Edits to a nanobody against Regulator of cell morphogenesis and NO signaling

The target was Regulator of cell morphogenesis and NO signaling, from Gammaproteobacteria, possibly a single domain of it: MAYRDQPLGELALSIPRASALFRKYDMDYCCGGKQTLARAAARKELDVEVIEAELAKLAEQPIEKDWRSAPAGRNH

The starting nanobody, numbered sequentially along its chain: QVQLQESGGGLEQAGDSLRLSCAASGLTDNTIGMGWFRQAPGKEREFVAYILLLGGSTYYTNSVKGRFTISRDNAKNTVYLQMNSLKPEDTAVYYCARIVRIGRSGRRLGADYWGQGTQVTVSS

A model of the two together, with the target as the first chain:
Amino acid sequence: MAYRDQPLGELALSIPRASALFRKYDMDYCCGGKQTLARAAARKELDVEVIEAELAKLAEQPIEKDWRSAPAGRNH
Amino acid sequence: QVQLQESGGGLEQAGDSLRLSCAASGLTDNTIGMGWFRQAPGKEREFVAYILLLGGSTYYTNSVKGRFTISRDNAKNTVYLQMNSLKPEDTAVYYCARIVRIGRSGRRLGADYWGQGTQVTVSS
């Protein structure tokens, strides 16, 4: 199933740092994340193909420390 | 505050190579990427390339694809544009910019901070 057709909440669970990516794009990730990536990107007038390419790169990366992030980013 | 400083511009002959640098400071967590734009005399500023900071994806306008490479130095907050096989039509002022938004079809880039620009001149 293409990333664009998957709910944000499922992507956030399966792809490391996907929630950080969604936060950078100010996408609605909270409340169970039931919107698909395509719908969330469309609501923000964002390019879903760019977001999918970034998710693919994150999925292929090993564990990575983000020295610039605060630990509690989910309630912003 | 975000500050961007370009360097590396100059006078080159067609076929030569040149590397531009953009030193960035003050980037915040809402920064999606960094990009290069250029403005030739009498023309509007146009997109050249951008790199996304989290995943490292790169994108290029068609006229530079295969000749220019955007990259970053993770240790220095510095973004580079390697320009190979330069052509006279590459002559422009090149600007570095912070990207905070990528719109549909990759065409509506939200750039909110710009460097001063560096001149690149390519003679035949």

All structures and effects on binding here are computed predictions, presumably reasonable guesses, and none was measured.

1. The short version for Leu54 to Val, in the binder's CDR2: likely worse binding. Leucine had packed against the target's Arg17, Ala20, Leu21, Lys24 and Leu58, and with valine the binder could not be placed reliably. Valine is a carbon shorter and branches next to the backbone, so it probably could not reach as far into this largely nonpolar patch. Leu54 stayed.

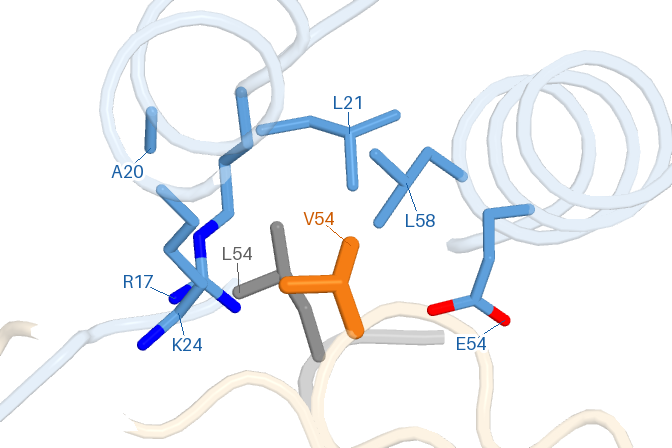
Leu54 to Val, laid onto the earlier pose near target Arg17, Ala20, Leu21, Lys24 and Leu58, with the old side chain gray, the new one orange and target residues blue. Each close-up shows one of several predicted models, with close polar atoms joined by dashes; the description keeps to bonds found in a majority of the models.

2. All told, the Thr28 to Ser variant, in CDR1, was predicted to bind the target no differently. The threonine had no consistent contact, so losing its methyl group plausibly cost little. The variant's position on the target was uncertain, however, which leaves that explanation tentative. The edit was not kept.

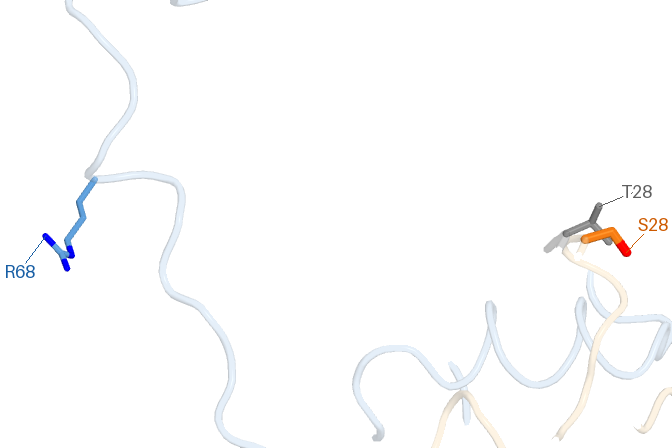
Thr28 to Ser, with target Arg68.

3. For the variant combining Leu52 to Arg and Leu54 to Ile in CDR2 with Ile102 to Phe in CDR3, expected binding was weaker than the working design's. Leu52 had rested against target Glu54, Leu54 had occupied the patch around target Leu21, and Ile102 had lain on target Val50 while hydrogen bonding, backbone to backbone, with target Asp47. No trustworthy arrangement emerged for the variant. Arginine might have paired with the glutamate, but three packing side chains changed shape at once and the loss cannot be assigned to one. All three edits were dropped.

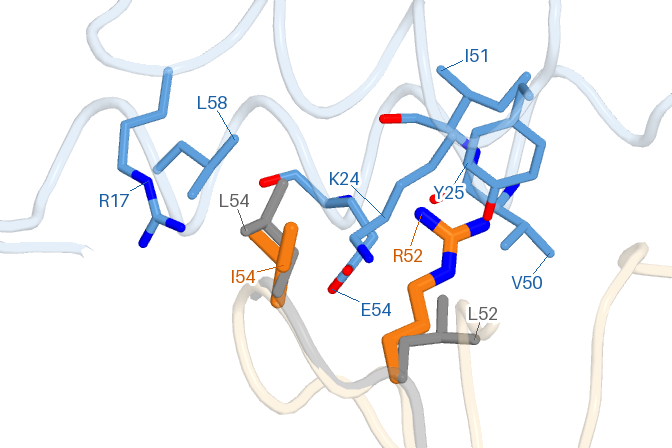
Leu54 to Ile and Leu52 to Arg, laid onto the earlier pose near target Arg17, Lys24, Tyr25, Val50, Glu54 and Leu58.

4. With Ser105 to Leu in CDR3, the modelled grip on the target was no tighter or looser than before. Serine had only grazed target Asp47, and leucine found no regular partner. Elsewhere, the binder's Leu54 lost its packing on target Lys24, and its Ile102 and Gly106 lost their backbone hydrogen bonds to Asp47. The contacts do not explain why those losses went unpunished. Ser105 was retained.

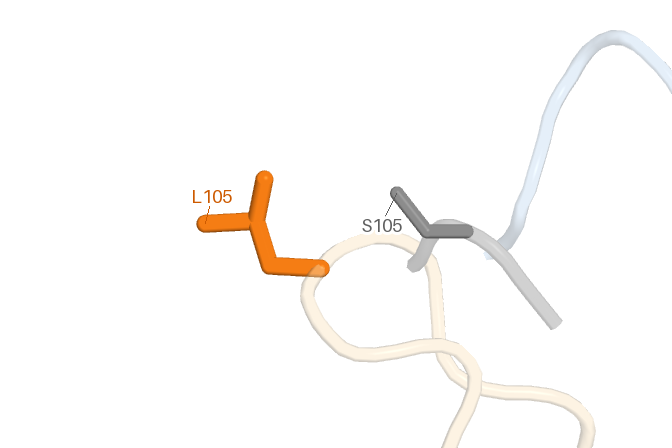
Ser105 to Leu, with the old binder laid onto the new pose and no target residue close enough to draw.

5. With Ser57 to Thr in CDR2, and Gly103 to Leu and Arg107 to Ser in CDR3, the binder's predicted hold tightened. Threonine preserved both the backbone and side-chain hydrogen bonds to target Glu54, and packed on that glutamate where serine had packed on target Lys57. It keeps the hydroxyl and adds a methyl, which may suit a site calling for both hydrogen bonding and packing. Leu103 brushed the target from Lys44 to Asp47, hardly more than glycine had, and position 107 had no lasting contact either way. No single edit could be credited, and all three entered the working design.

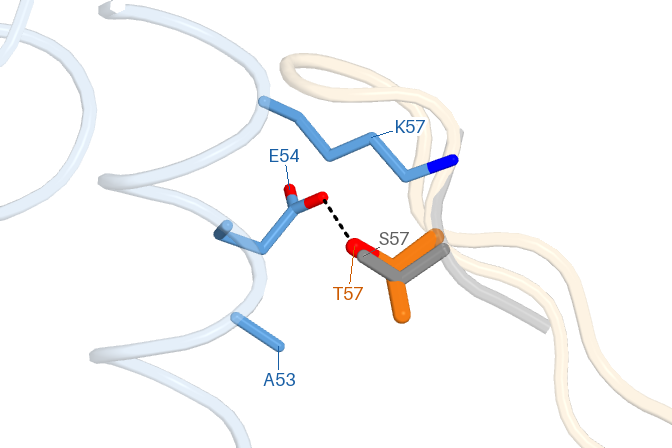
Ser57 to Thr, with target Ala53, Glu54 and Lys57.

6. The short version for Asp29 to Pro and Ile32 to Thr in CDR1, with Leu103 to Asp in CDR3: likely much worse binding. The backbone of Asp29 had hydrogen bonded to target Lys24, Ile32 had packed on target Lys24 and Tyr25, and Leu103 had skimmed the stretch containing target Glu45 and Asp47. The variant had no dependable binding position. Proline could have distorted CDR1, threonine offered less nonpolar surface, and aspartate brought a negative charge near two acids. Any of these may have mattered, and none was carried forward.

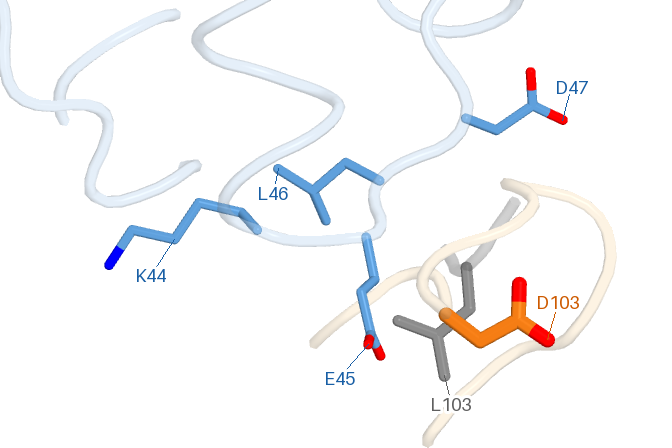
Leu103 to Asp, laid onto the earlier pose near target Lys44, Glu45, Leu46 and Asp47.

7. All told, the Ser105 to Gly variant, in CDR3, was predicted to bind far more weakly. Ser105 had no persistent target contact in the working design, so lost contacts do not explain why the complex became ill defined. Since leucine had been tolerated here earlier, the hydroxyl was probably not the issue. Glycine may instead have made the loop too flexible. The serine stayed.

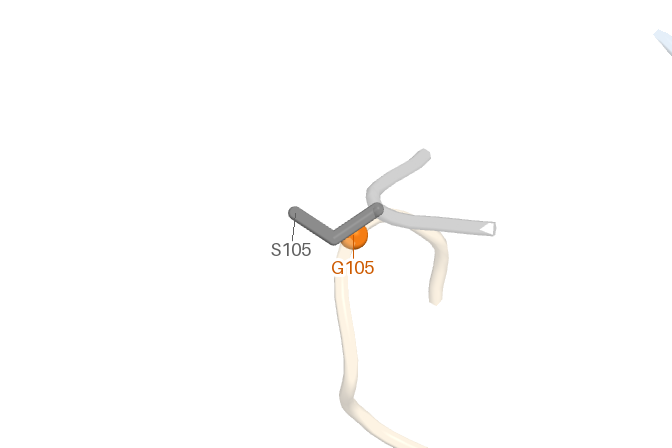
Ser105 to Gly, with no target residue near enough to show.

8. For the Leu52 to Phe variant, in CDR2, expected binding was much weaker than the working design's. Leucine had packed on target Glu54, the residue receiving the hydrogen bonds from binder positions 55 to 57. With phenylalanine, no convincing complex was found. A broad, rigid ring may have crowded the glutamate and upset that network. The edit was discarded.

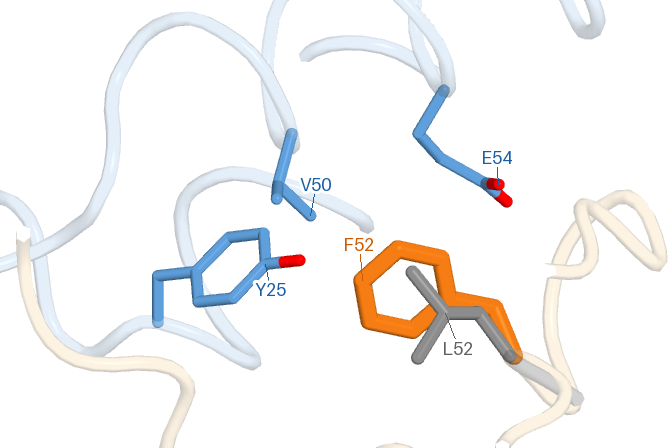
Leu52 to Phe, with target Tyr25, Val50 and Glu54.

9. The Leu103 to Met variant, edited in CDR3, had a predicted grip about as tight as before. Leucine had made only glancing contact with target Lys44 through Asp47, whereas methionine packed against target Glu45. The two are nonpolar and similar in size, and they seemed interchangeable here despite the new contact. The working design kept Leu103.

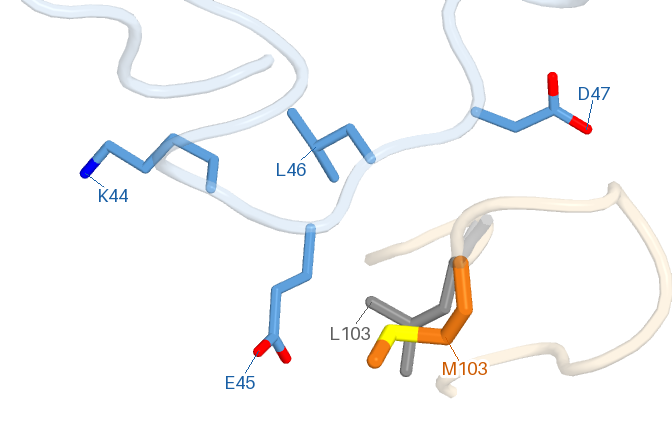
Leu103 to Met, with target Lys44, Glu45, Leu46 and Asp47.

10. With Ile102 to Lys in CDR3, the computed hold on the target loosened sharply. Isoleucine had packed on target Val50 while its backbone paired with that of target Asp47, and the lysine variant could not be positioned with any certainty. A salt bridge to Asp47 might look attractive, but the side chain's actual partner had been a valine. A compact hydrophobe probably suits that surface better than a long, charged chain, and Ile102 remained.

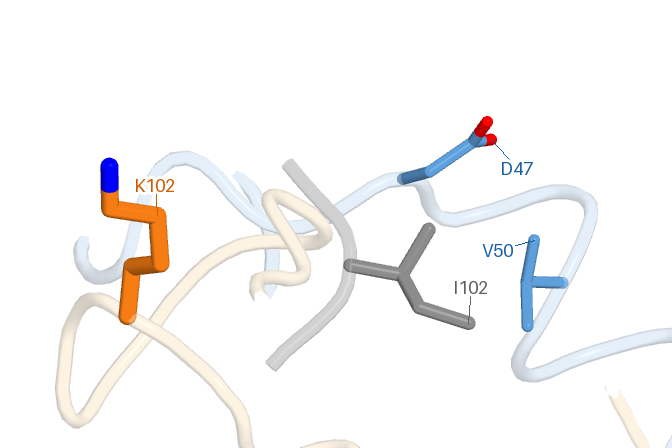
Ile102 to Lys, laid onto the earlier pose near target Asp47 and Val50.

11. The short version for Gly106 to Pro, in CDR3: likely better binding. Glycine had by then only a faint contact with target Asp47, and proline made no stable contact, so the gain did not appear to come from new packing. Proline restricts the backbone and may have held the loop nearer its bound shape, an inference consistent with the penalty for glycine at 105. Pro106 joined the working design.

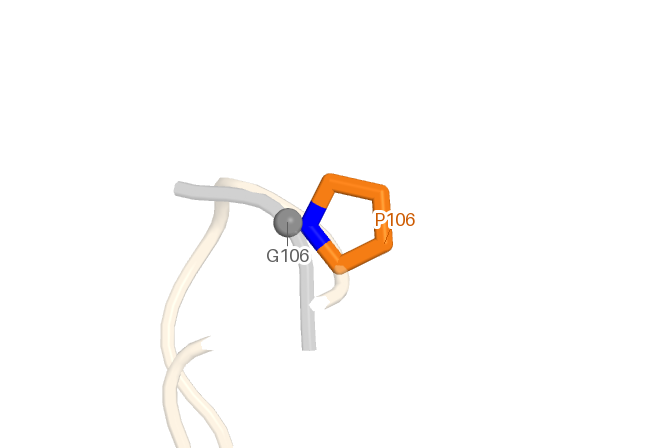
Gly106 to Pro, with no target residue in drawing range.

12. All told, the variant with Thr31 to Ile and Ile32 to Val in CDR1, plus Gly55 to Asn in CDR2, was predicted to bind far more weakly. The backbones of Thr31 and Gly55 had hydrogen bonded to target Lys24 and Glu54 respectively, and Ile32 had packed on target Tyr25. The variant's placement was unreliable. Backbone bonds can survive a substitution, but only if the new side chain fits and leaves the loop's shape intact. That may have failed, or valine may have fallen short of the tyrosine. The three effects were inseparable, and the edits were set aside.

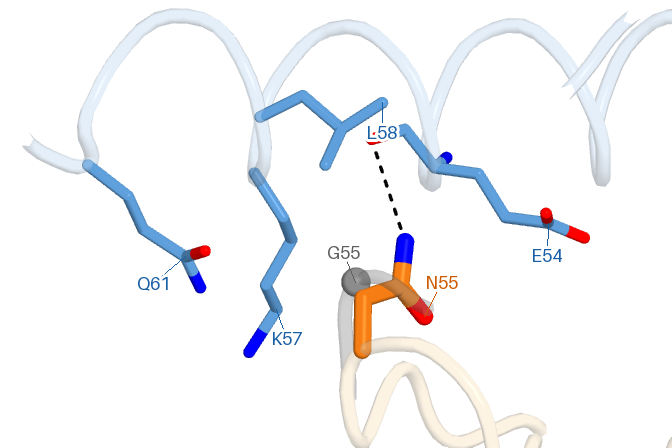
Gly55 to Asn, with target Glu54, Lys57, Leu58 and Gln61.

13. For Leu52 to Phe in CDR2, now made alongside Pro106, expected binding was far weaker than the working design's. Leucine had still been packing against target Glu54, and phenylalanine again left the binding mode unresolved. The same result in two backgrounds supported a local problem, most plausibly too little room for the ring. Leu52 stayed.

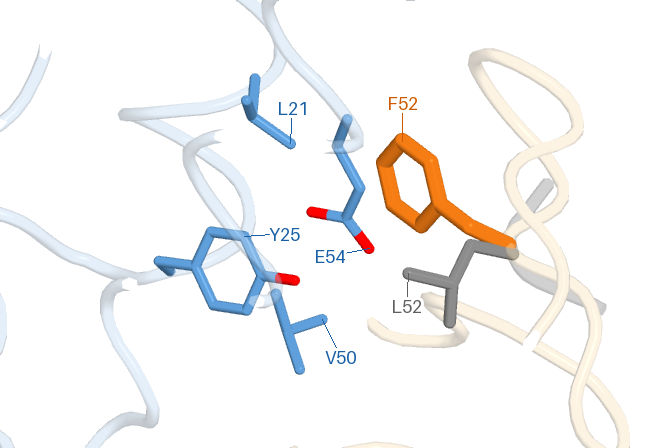
Leu52 to Phe, with target Leu21, Tyr25, Val50 and Glu54.

14. With Val100 to Leu in CDR3, the modelled grip was tighter than before. Neither side chain touched the target consistently, but the binder's neighboring Arg101 regained packing against target Leu46, a contact present in the starting design. The larger hydrophobe may have seated the base of the loop differently and so helped position the arginine. Leu100 was carried forward.

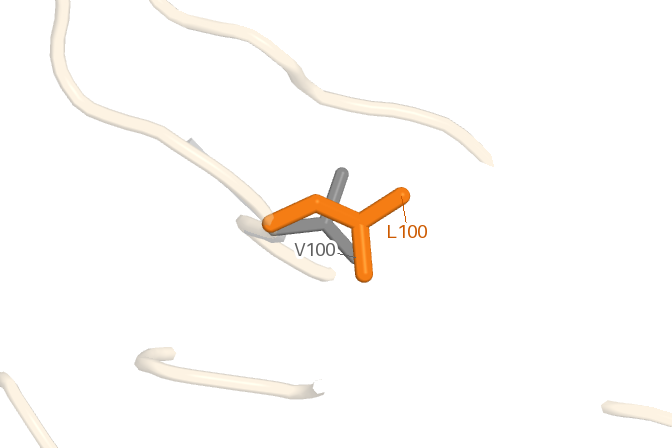
Val100 to Leu, with no target residue close enough to draw.

15. With Gly110 to Ser in CDR3, the predicted hold tightened greatly. Position 110 had no sustained target contact before or after. Elsewhere, the binder's Arg104 gained packing on target Ala42, while its Ile32 lost packing on target Lys24. That exchange hardly accounts for so large a gain. Replacing another glycine may have further limited the loop's freedom, or the hydroxyl may have braced it internally. Ser110 became part of the working design.

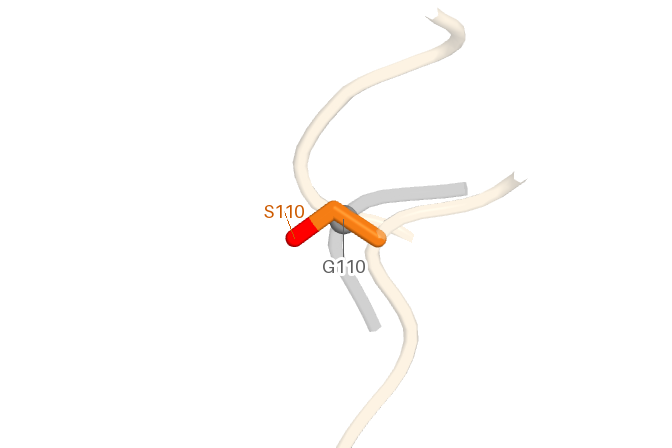
Gly110 to Ser, with no target residue near enough to show.

16. The short version for Gly55 to Lys, in CDR2: likely much worse binding. The glycine backbone had hydrogen bonded to target Glu54, and with lysine no well-defined complex emerged, although its charge complemented the glutamate. The turn may need a backbone conformation that glycine adopts most easily, or there may be no room for a side chain. Either would also fit the earlier variant containing asparagine here. Gly55 was retained.

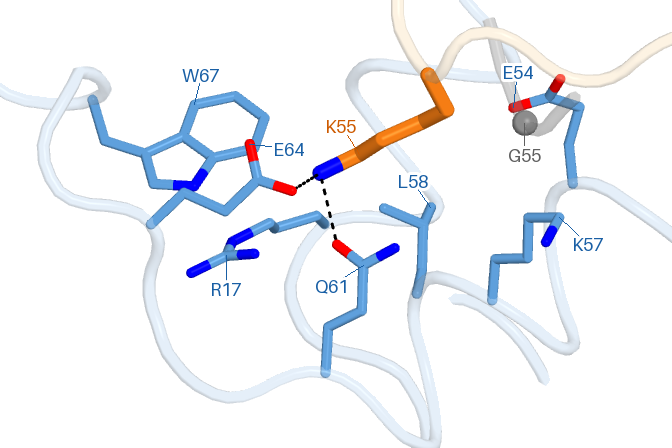
Gly55 to Lys, with target Arg17, Glu54, Lys57, Leu58 and Gln61.

17. All told, the variant with Gly55 to Glu in CDR2, and Ile102 to Phe and Ser107 to Val in CDR3, was predicted to bind far more weakly. Gly55 had bonded to target Glu54, Ile102 had engaged target Asp47 and Val50, and Ser107 had just grazed Asp47. Where this variant sat was unclear. Glutamate both removed the glycine and put like charges close together, and phenylalanine may have been too bulky against Val50. No edit could be blamed individually, and none was kept.

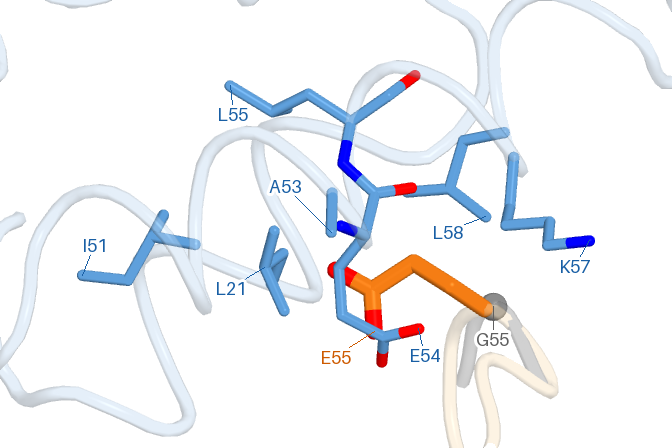
Gly55 to Glu, laid onto the earlier pose near target Leu21, Ala53, Glu54, Lys57 and Leu58.

18. For the variant with Asp29 to Ile in CDR1, Tyr50 to Val in CDR2 and Arg104 to Tyr in CDR3, expected binding was much weaker than the working design's. Asp29 had made its backbone bond to target Lys24, and Tyr50 had lightly touched target Val50. Arg104 had packed on target Ala42, Leu46 and Asp47 and paired its backbone with target Glu45. No credible placement was obtained. Losing a flexible, positive side chain beside that acidic loop may have hurt, though the other edits could equally have contributed. All three were dropped.

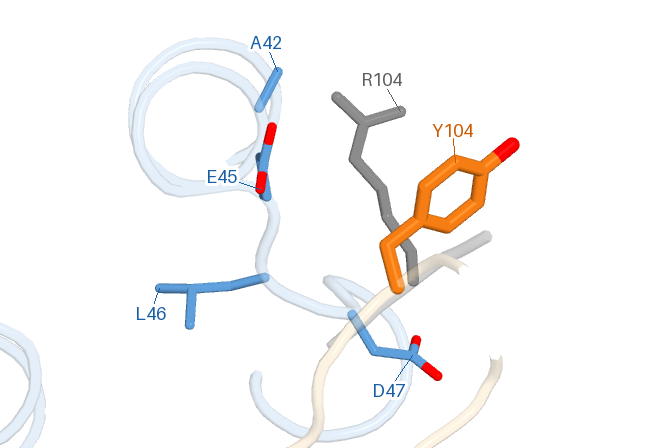
Arg104 to Tyr, laid onto the earlier pose near target Ala42, Glu45, Leu46 and Asp47.

The best design overall was variant 15, carrying Ser57 to Thr, Val100 to Leu, Gly103 to Leu, Gly106 to Pro, Arg107 to Ser and Gly110 to Ser. It was predicted to bind far better than the starting nanobody, with a confidently modelled interface.

Its sequence: QVQLQESGGGLEQAGDSLRLSCAASGLTDNTIGMGWFRQAPGKEREFVAYILLLGGTTYYTNSVKGRFTISRDNAKNTVYLQMNSLKPEDTAVYYCARILRILRSPSRLSADYWGQGTQVTVSS

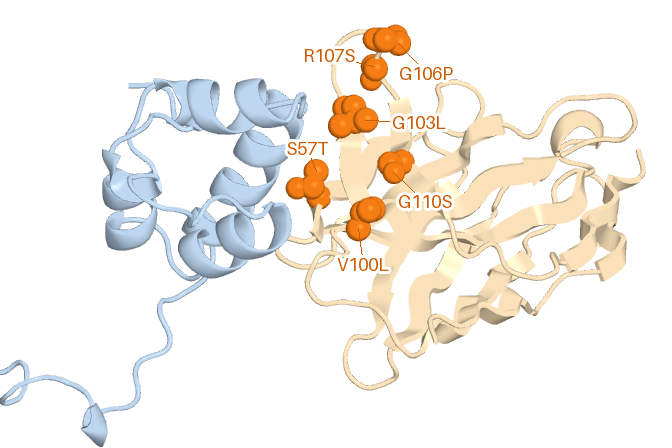
The final complex, with the target pale blue, the binder pale orange and side chains that differ from the start as orange spheres.

Against the target's helices, the predictions favor a closely fitted CDR2. Binder position 54 preferred leucine to the shorter valine for packing on target Ala20, Leu21, Lys24 and Leu58. Around target Glu54, they favor leucine at 52, glycine backbones at 55 and 56, and a small hydroxyl-bearing residue at 57. In CDR1, the backbones of Asp29 and Thr31 bonded to target Lys24 and Ile32 packed on target Tyr25, although none of these three was tested alone.

In CDR3, the predictions favor a compact hydrophobe at 102, over target Val50 and with its backbone paired to Asp47. Leucine and methionine served equally at 103. The flanking arginines supplied long side chains for packing, Arg101 on target Tyr25 and Leu46, and Arg104 on target Ala42, Leu46 and Asp47. They also hydrogen bonded to the target's backbone, at Lys24 and Glu45 respectively.

The predictions argue against a ring at binder position 52, a charge at 102, glycine at 105 and probably any side chain at 55. Every single edit that improved predicted binding (Leu100, Pro106 and Ser110) lay at a CDR3 position with little or no target contact. They therefore favor preserving the contacting side chains and adjusting the residues that appear to shape the loop behind them.